Student: Which surface does this binder cover? The target is a tetratricopeptide repeat family protein from Rickettsia: MNNEEKFAYAAYLGRIGWYYRTWSDPKKAIEYDTKAKQVFDEVKGYDSIKCNVVFGSAISNIQLGNLEEAEKNIQMMEDMFNQNLVDQTDIATIYYAKAKLFNI

The starting design is an 85-residue minibinder: SPITPAELFALEFEVEIFVSVVVELAKNGSKKEVKLLIKLTKIFIKKVKKIYKDSDEKAKKVLKKLIKKLEDVLDFVKERFEKLN

In silico complex, binder last:
């Protein structure tokens, strides 16, 4: 698969992860987030979508009580923002994830 | 370059997440925090409108719906801002 086809597949997997998150199945959500991240390792660009998949994992890890893993997810989002890989529209998701983690 | 179907699928995902997050933050935010959310929502609207300009007719139909969702969120956040001290 070329870069665009790998991106499409990874984005699809990330969307399935989000689907399971809305149906309150955080374990299945993370399973698909993990599959998406593995494919994204081979994809150039599209960092905002990669960041959104990491955001989803943060939320599901908080739901599961995996707070150390959630902290790692949030740190990755912050690293991506600090490296200019994502833009200002991702500030809201980073802020939200941090708020959720601190309010547990 | 015009937005691809894969990019459009991903953008729909991004907008859904953004809208959900901003609505929840605005309900619980200070006046200063809600002011920031207004700024961020306007930035996202401008980003999607730029994509709209260069898009084919199928993509424009979807992008128009996304712009409407973001504009509705902007109205909500502005109303919330006006009610805060």
């Amino acid at each position: 698969m070329n870069n665009e086809e790998k991106f499409a597949y990874a984005a699809y997997l990330g969307r399935i992860g989000w689907y399971y998150r809305t149906w309150s199945d955080p374990k299945k959500a993370i399973e698909y987030d993990t599959k998406a991240k593995q494919v994204f390792d081979e994809v150039k660009g599209y960092d905002s979508i990669k960041c959104n998949v990491v955001f989803g994992s943060a939320i599901s890890n908080i739901q599961l009580g995996n707070l150390e893993e959630a902290e790692k997810n949030i740190q990755m989002m912050e690293d991506m923002f600090n490296q200019n890989l994502v833009d200002q529209t991702d500030i809201a998701t980073i802020y939200y994830a941090k708020a959720k983690l601190f309010n547990i | 370059s015009p937005i691809t179907p894969a990019e459009l699928f991903a953008l729909e995902f991004e907008v859904e997440i953004f809208v959900s997050v901003v609505v929840e933050l605005a309900k619980n935010g200070s006046k200063k925090e809600v002011k920031l959310l207004i700024k961020l929502t306007k930035i996202f609207i401008k980003k999607v409108k730029k994509i709209y300009k260069d898009s084919d007719e199928k993509a424009k139909k979807v992008l128009k719906k996304l712009i409407k969702k973001l504009e509705d969120v902007l109205d909500f956040v502005k109303e919330r801002f006006e009610k805060l001290n």

Tutor: Two binder helices cover a mostly helical face, running from target F7 past R15, W18 and I49 to Y96, with D87 and D90 in a loop. The structures and binding effects here are a model's estimates, not measurements.

Student: Would you expect the binder replacements E7->S and I17->Y to loosen its hold?

Tutor: Yes, the predicted hold is far looser. E7 hydrogen-bonds to target Y46, and I17 nestles against target W18, N52 and F55. Serine may be too short and tyrosine too bulky, but the variant has no reliable placement, and either could be responsible.

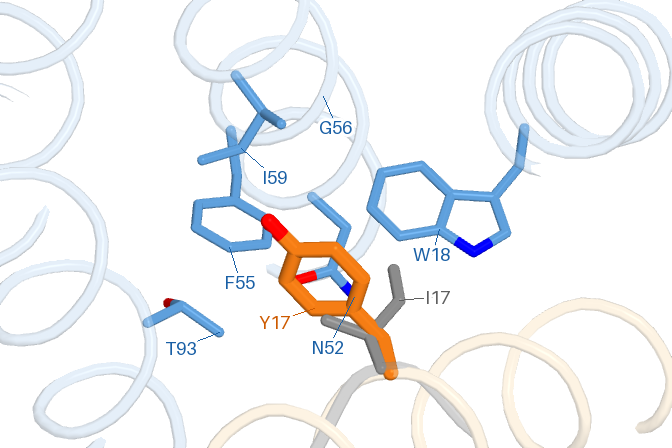
I17->Y overlaid on the earlier pose near target W18, N52 and F55, with the old side chain gray, the new one orange and target residues blue. Only one of the repeated predictions is pictured each time, with dashes for its possible hydrogen bonds; the description keeps to bonds found in a majority of the models.

Student: What do A10->S and F13->L do to complex formation?

Tutor: It is predicted to be strongly disfavoured. A10 touches target F7 and I49, while F13 lies against target G14, R15 and W18. The model cannot settle on a new pose. Added polarity at 10 or the lost ring at 13 could explain that.

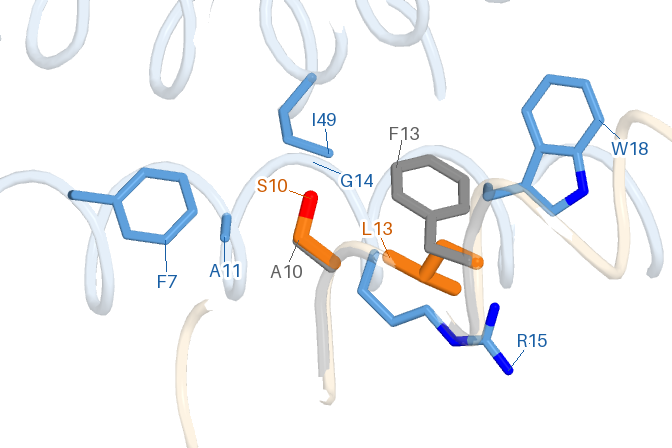
A10->S and F13->L overlaid on the earlier pose near target F7, R15, W18 and I49.

Student: Does the F44->I variant bind less well than the current lead, still our starting design?

Tutor: Yes, far less well in the prediction. F44 rests on target T89, and with isoleucine the docking becomes uncertain. Both are hydrophobic, so shape may matter: isoleucine branches close to the backbone.

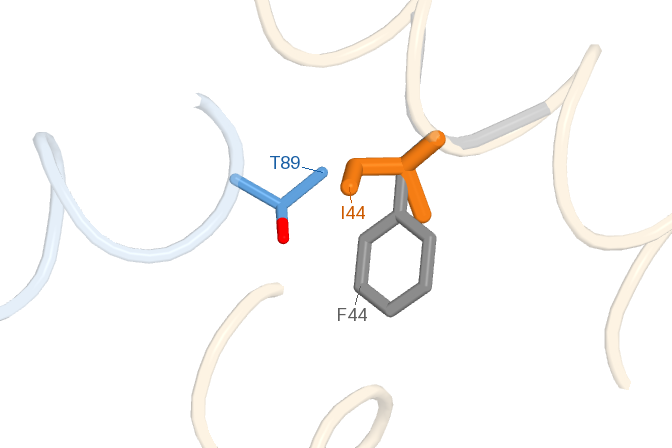
F44->I overlaid on the earlier pose beside target T89.

Student: Would E24->F loosen the hold?

Tutor: Yes, the modelled hold is much weaker. E24 hydrogen-bonds to target Y96 and forms a salt bridge with target K100. Phenylalanine can do neither, which may be why no dependable pose emerges.

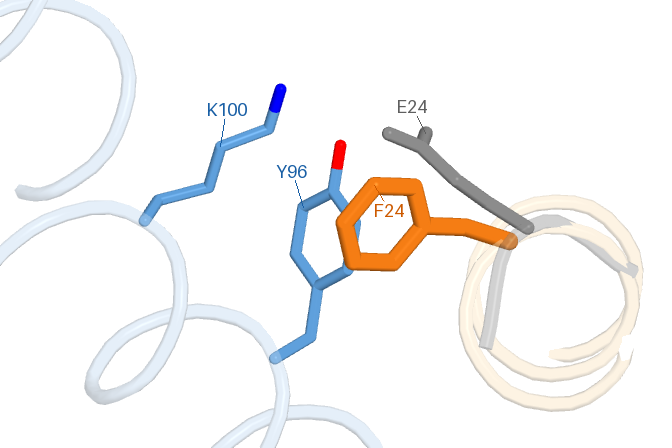
E24->F overlaid on the earlier pose near target Y96 and K100.

Student: What is the forecast for complex formation with F13->W?

Tutor: It is predicted to be strongly favoured, and this becomes the current lead. Tryptophan keeps the contacts with target G14, R15 and W18 and also reaches I49 and V53. Glycine has no side chain, so G14 probably leaves a hollow that the double ring fills better.

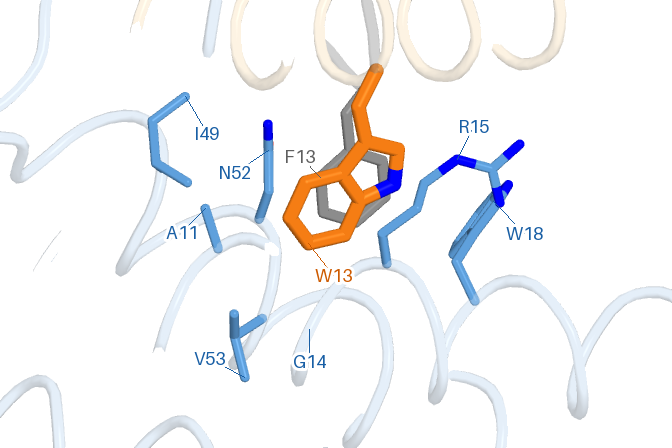
F13->W among target G14, R15, W18, I49 and V53.

Student: Does a variant with I17->R and F18->Y bind less well than that lead?

Tutor: Yes, computed binding is weaker. R17 keeps isoleucine's neighbours, adding hydrogen bonds to target N52 and T93 and a salt bridge to D90. Y18 touches target T89, as F18 does. Elsewhere, binder V21 and L40 each lose a contact. Burying polar groups may cost more than the new bonds repay, though the replacements cannot be separated.

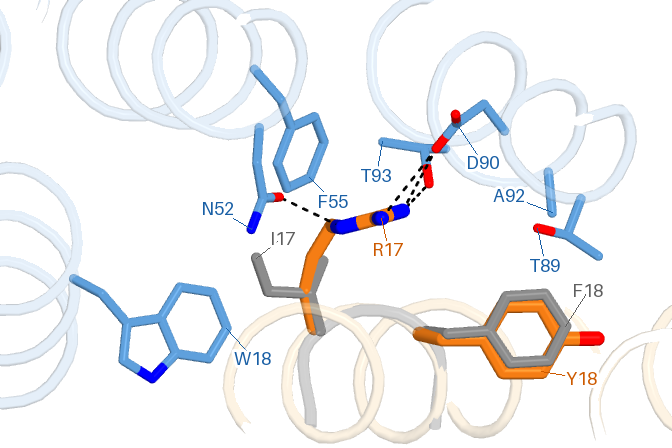
I17->R and F18->Y near target W18, N52, T89, D90 and T93.

Student: Should F9->Y with W13->Y loosen the hold?

Tutor: Yes, the prediction is a far looser hold. F9 lies against target A11, Y12 and R15, and W13 spans from target G14 to V53. No trustworthy pose remains. Each tyrosine brings a hydroxyl that may lack a partner, and position 13 also loses ring area.

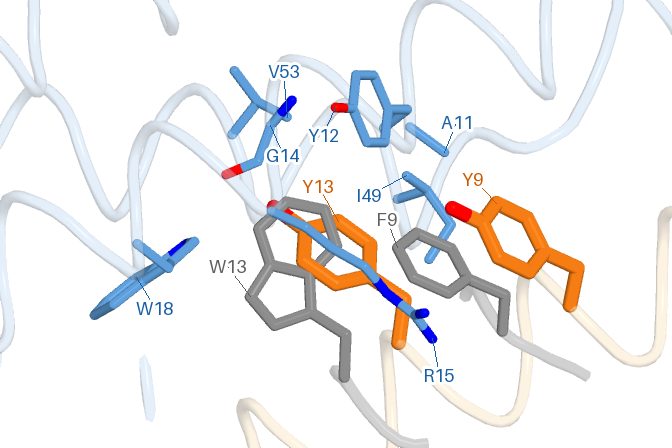
F9->Y and W13->Y near target A11, Y12, R15, W18 and V53.

Student: How do A6->M and V21->A affect complex formation?

Tutor: The model disfavours it. M6 adds target Y46 to alanine's contacts with F7 and A8, but binder E7 loses its hydrogen bond to that tyrosine. A21 keeps target T93 and Y96 while losing F55 and A92. Crowding at 6, a gap at 21, or both may be responsible.

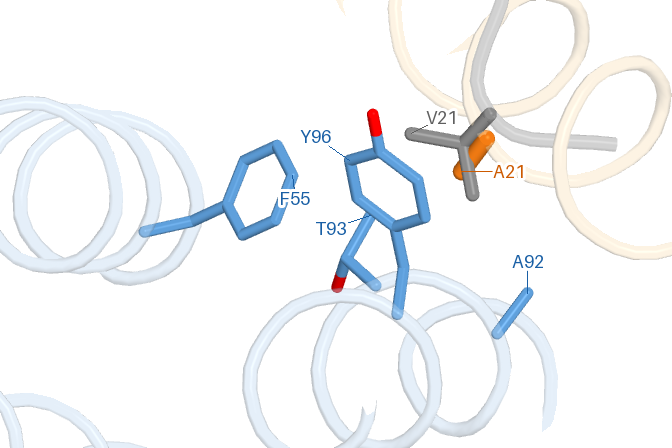
V21->A near target F55, A92, T93 and Y96.

Student: Does the E16->W variant bind less well than the current lead?

Tutor: Yes, it is expected to bind much less well. It trades a salt bridge with target R15 for contact with target W18, and binder F9 slips off target Y12. The charge pairing seems to be worth more here than another ring.

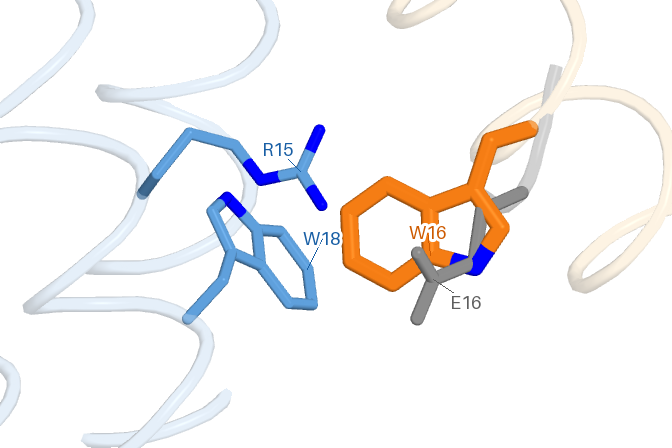
E16->W beside target R15 and W18.

Student: Would you expect K39->Y to loosen the hold?

Tutor: No, the predicted hold is about the same, so the lead stays. K39 only grazes target Q88, whereas tyrosine hydrogen-bonds to it. An exposed bond competes with water and may add little.

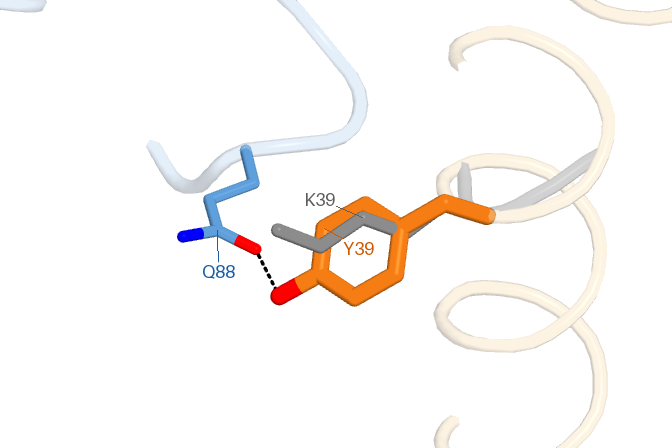
K39->Y beside target Q88.

Student: And what happens to complex formation with K39->V?

Tutor: It is predicted to be disfavoured. Valine makes no lasting target contact, and binder E33 stops resting on target Y95. Such small contact changes hardly explain the result; valine's poor fit in helices might contribute.

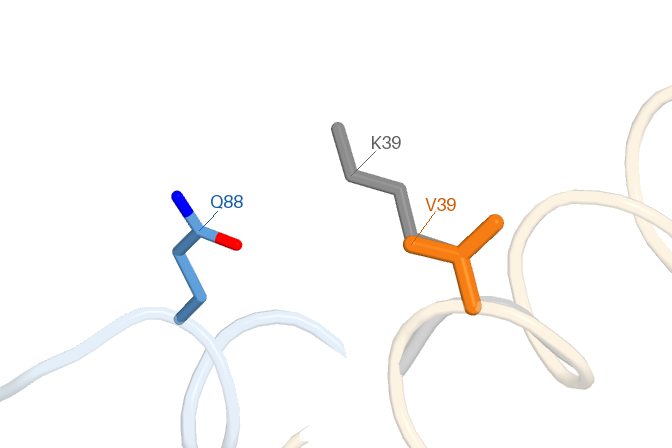
K39->V near target Q88.

Student: Do F9->V and F44->W together bind less well than the current lead?

Tutor: Yes, far less well, by the model's estimate. V9 gives up target A11 and Y12 and only brushes R15. W44 stays on target T89 and adds a hydrogen bond to its backbone. Binder E7 also loses its bond to target Y46. The missing ring at 9 is a plausible cause, but tryptophan's effect is not isolated.

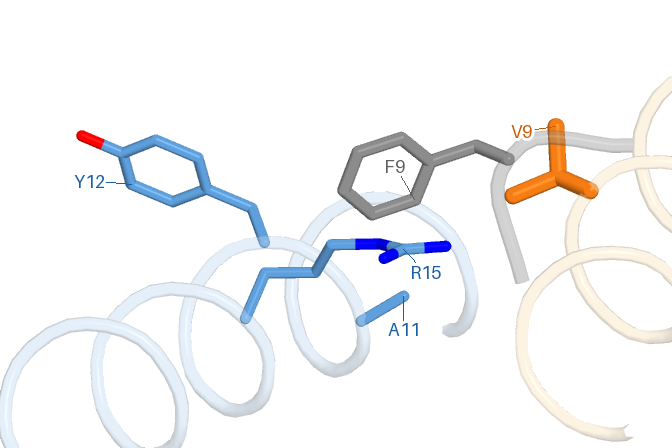
F9->V near target A11, Y12 and R15.

Student: Would W13->Y with S55->A loosen the hold?

Tutor: Yes, the computed hold is much looser. Y13 keeps target G14, R15, W18 and I49 but no longer reaches V53. Binder position 55 sits in a loop, without persistent target contact before or after. That points toward position 13, though an indirect loop effect remains possible.

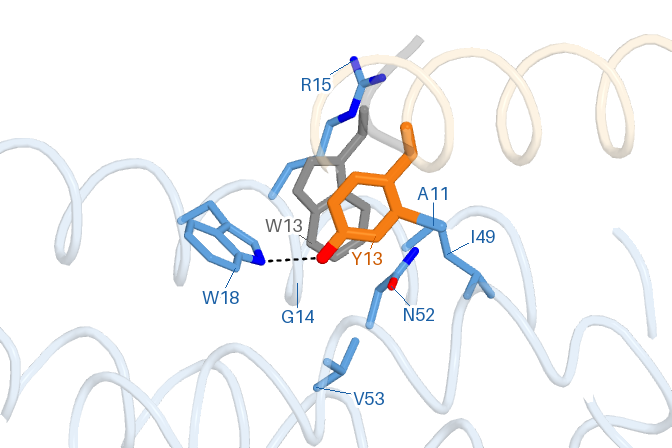
W13->Y among target G14, R15, W18, I49 and V53.

Student: What do you predict for complex formation with E7->D and V21->I?

Tutor: It is strongly disfavoured in the model. The shorter D7 loses the hydrogen bond to target Y46, while I21 keeps valine's partners, target F55, A92, T93 and Y96. Binder A6, F9 and A10 each lose a contact, suggesting that this end of the helix shifts. Either replacement might drive that.

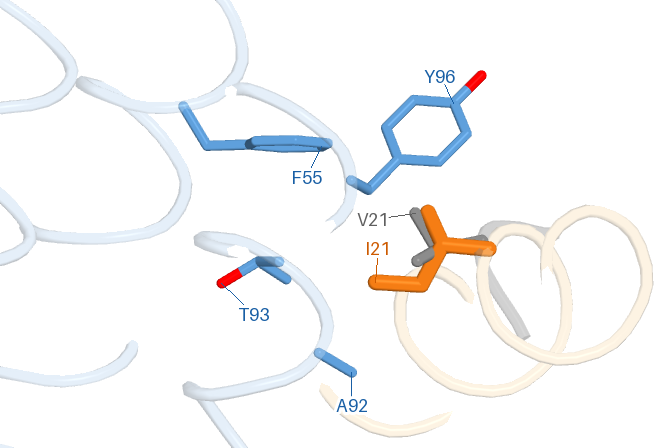
V21->I among target F55, A92, T93 and Y96.

Student: Does the variant with E14->R and F44->M bind less well than the current lead?

Tutor: No, it is predicted to bind better, and both replacements are carried forward. E14 touches target I49 and hydrogen-bonds to S48. R14 still meets both, adds hydrogen bonds to target N52 and T89, and forms salt bridges with D87 and D90. Flexible M44 stays on target T89, which binder I43 now touches too. A positive charge suits those aspartates, but this pair cannot show which replacement helps.

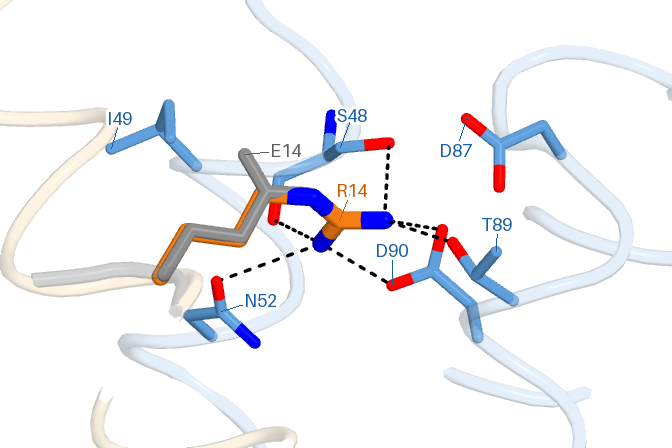
E14->R near target S48, N52, D87, T89 and D90.

Student: Would R14->S then loosen the hold?

Tutor: No, the modelled hold is roughly unchanged, and the lead keeps R14. Of arginine's contacts, serine retains just a hydrogen bond to target N52, so the salt bridges seem dispensable. The previous gain may instead come from removing glutamate near an acidic patch, from M44, or from both.

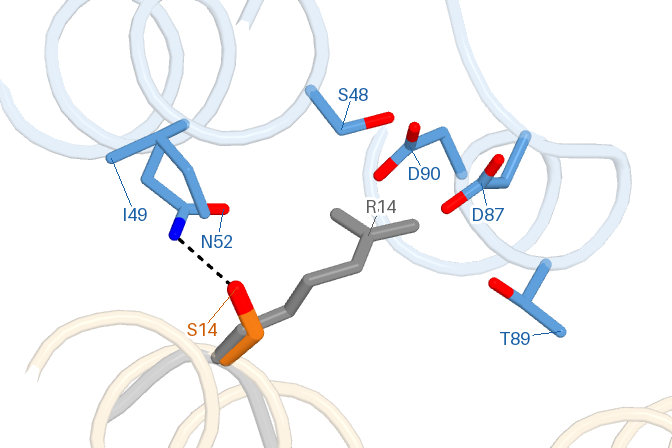
R14->S near target S48, N52, D87, T89 and D90.

Student: Which design comes out best overall?

Tutor: The one carrying F13->W, E14->R and F44->M, with a confidently modelled interface and far better predicted binding than the start: SPITPAELFALEWRVEIFVSVVVELAKNGSKKEVKLLIKLTKIMIKKVKKIYKDSDEKAKKVLKKLIKKLEDVLDFVKERFEKLN

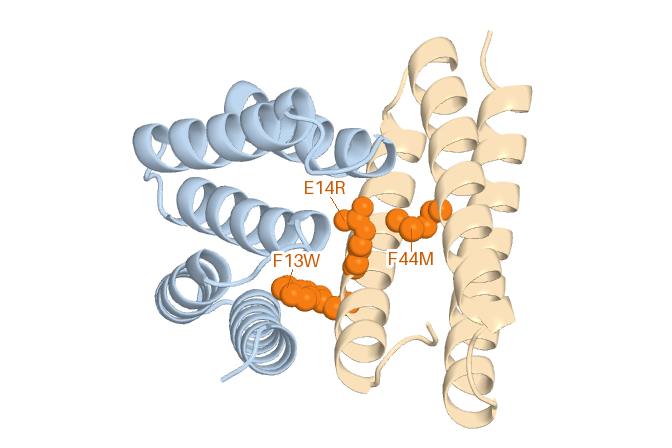
The final complex, with the target pale blue, the binder pale orange and side chains that differ from the start as orange spheres.

Student: So what does this target want from a binder?

Tutor: Most clearly, the predictions favour tryptophan at binder position 13, reaching from target G14 and W18 to I49 and V53. They also favour glutamates at 16 and 24, paired with target R15 and K100; aromatic replacements there fare badly.

Evidence from paired replacements is less certain, but supports keeping E7 against target Y46, F9 against Y12, small A10 against F7, and the hydrophobic I17 and V21 around F55. At binder 44, methionine or phenylalanine suits target T89, while 14 accepts arginine or serine.

Avoid isoleucine at 44, valine at 39 and, probably, smaller side chains at 9 and 13. Extra hydrogen bonds and salt bridges do not by themselves promise stronger predicted binding.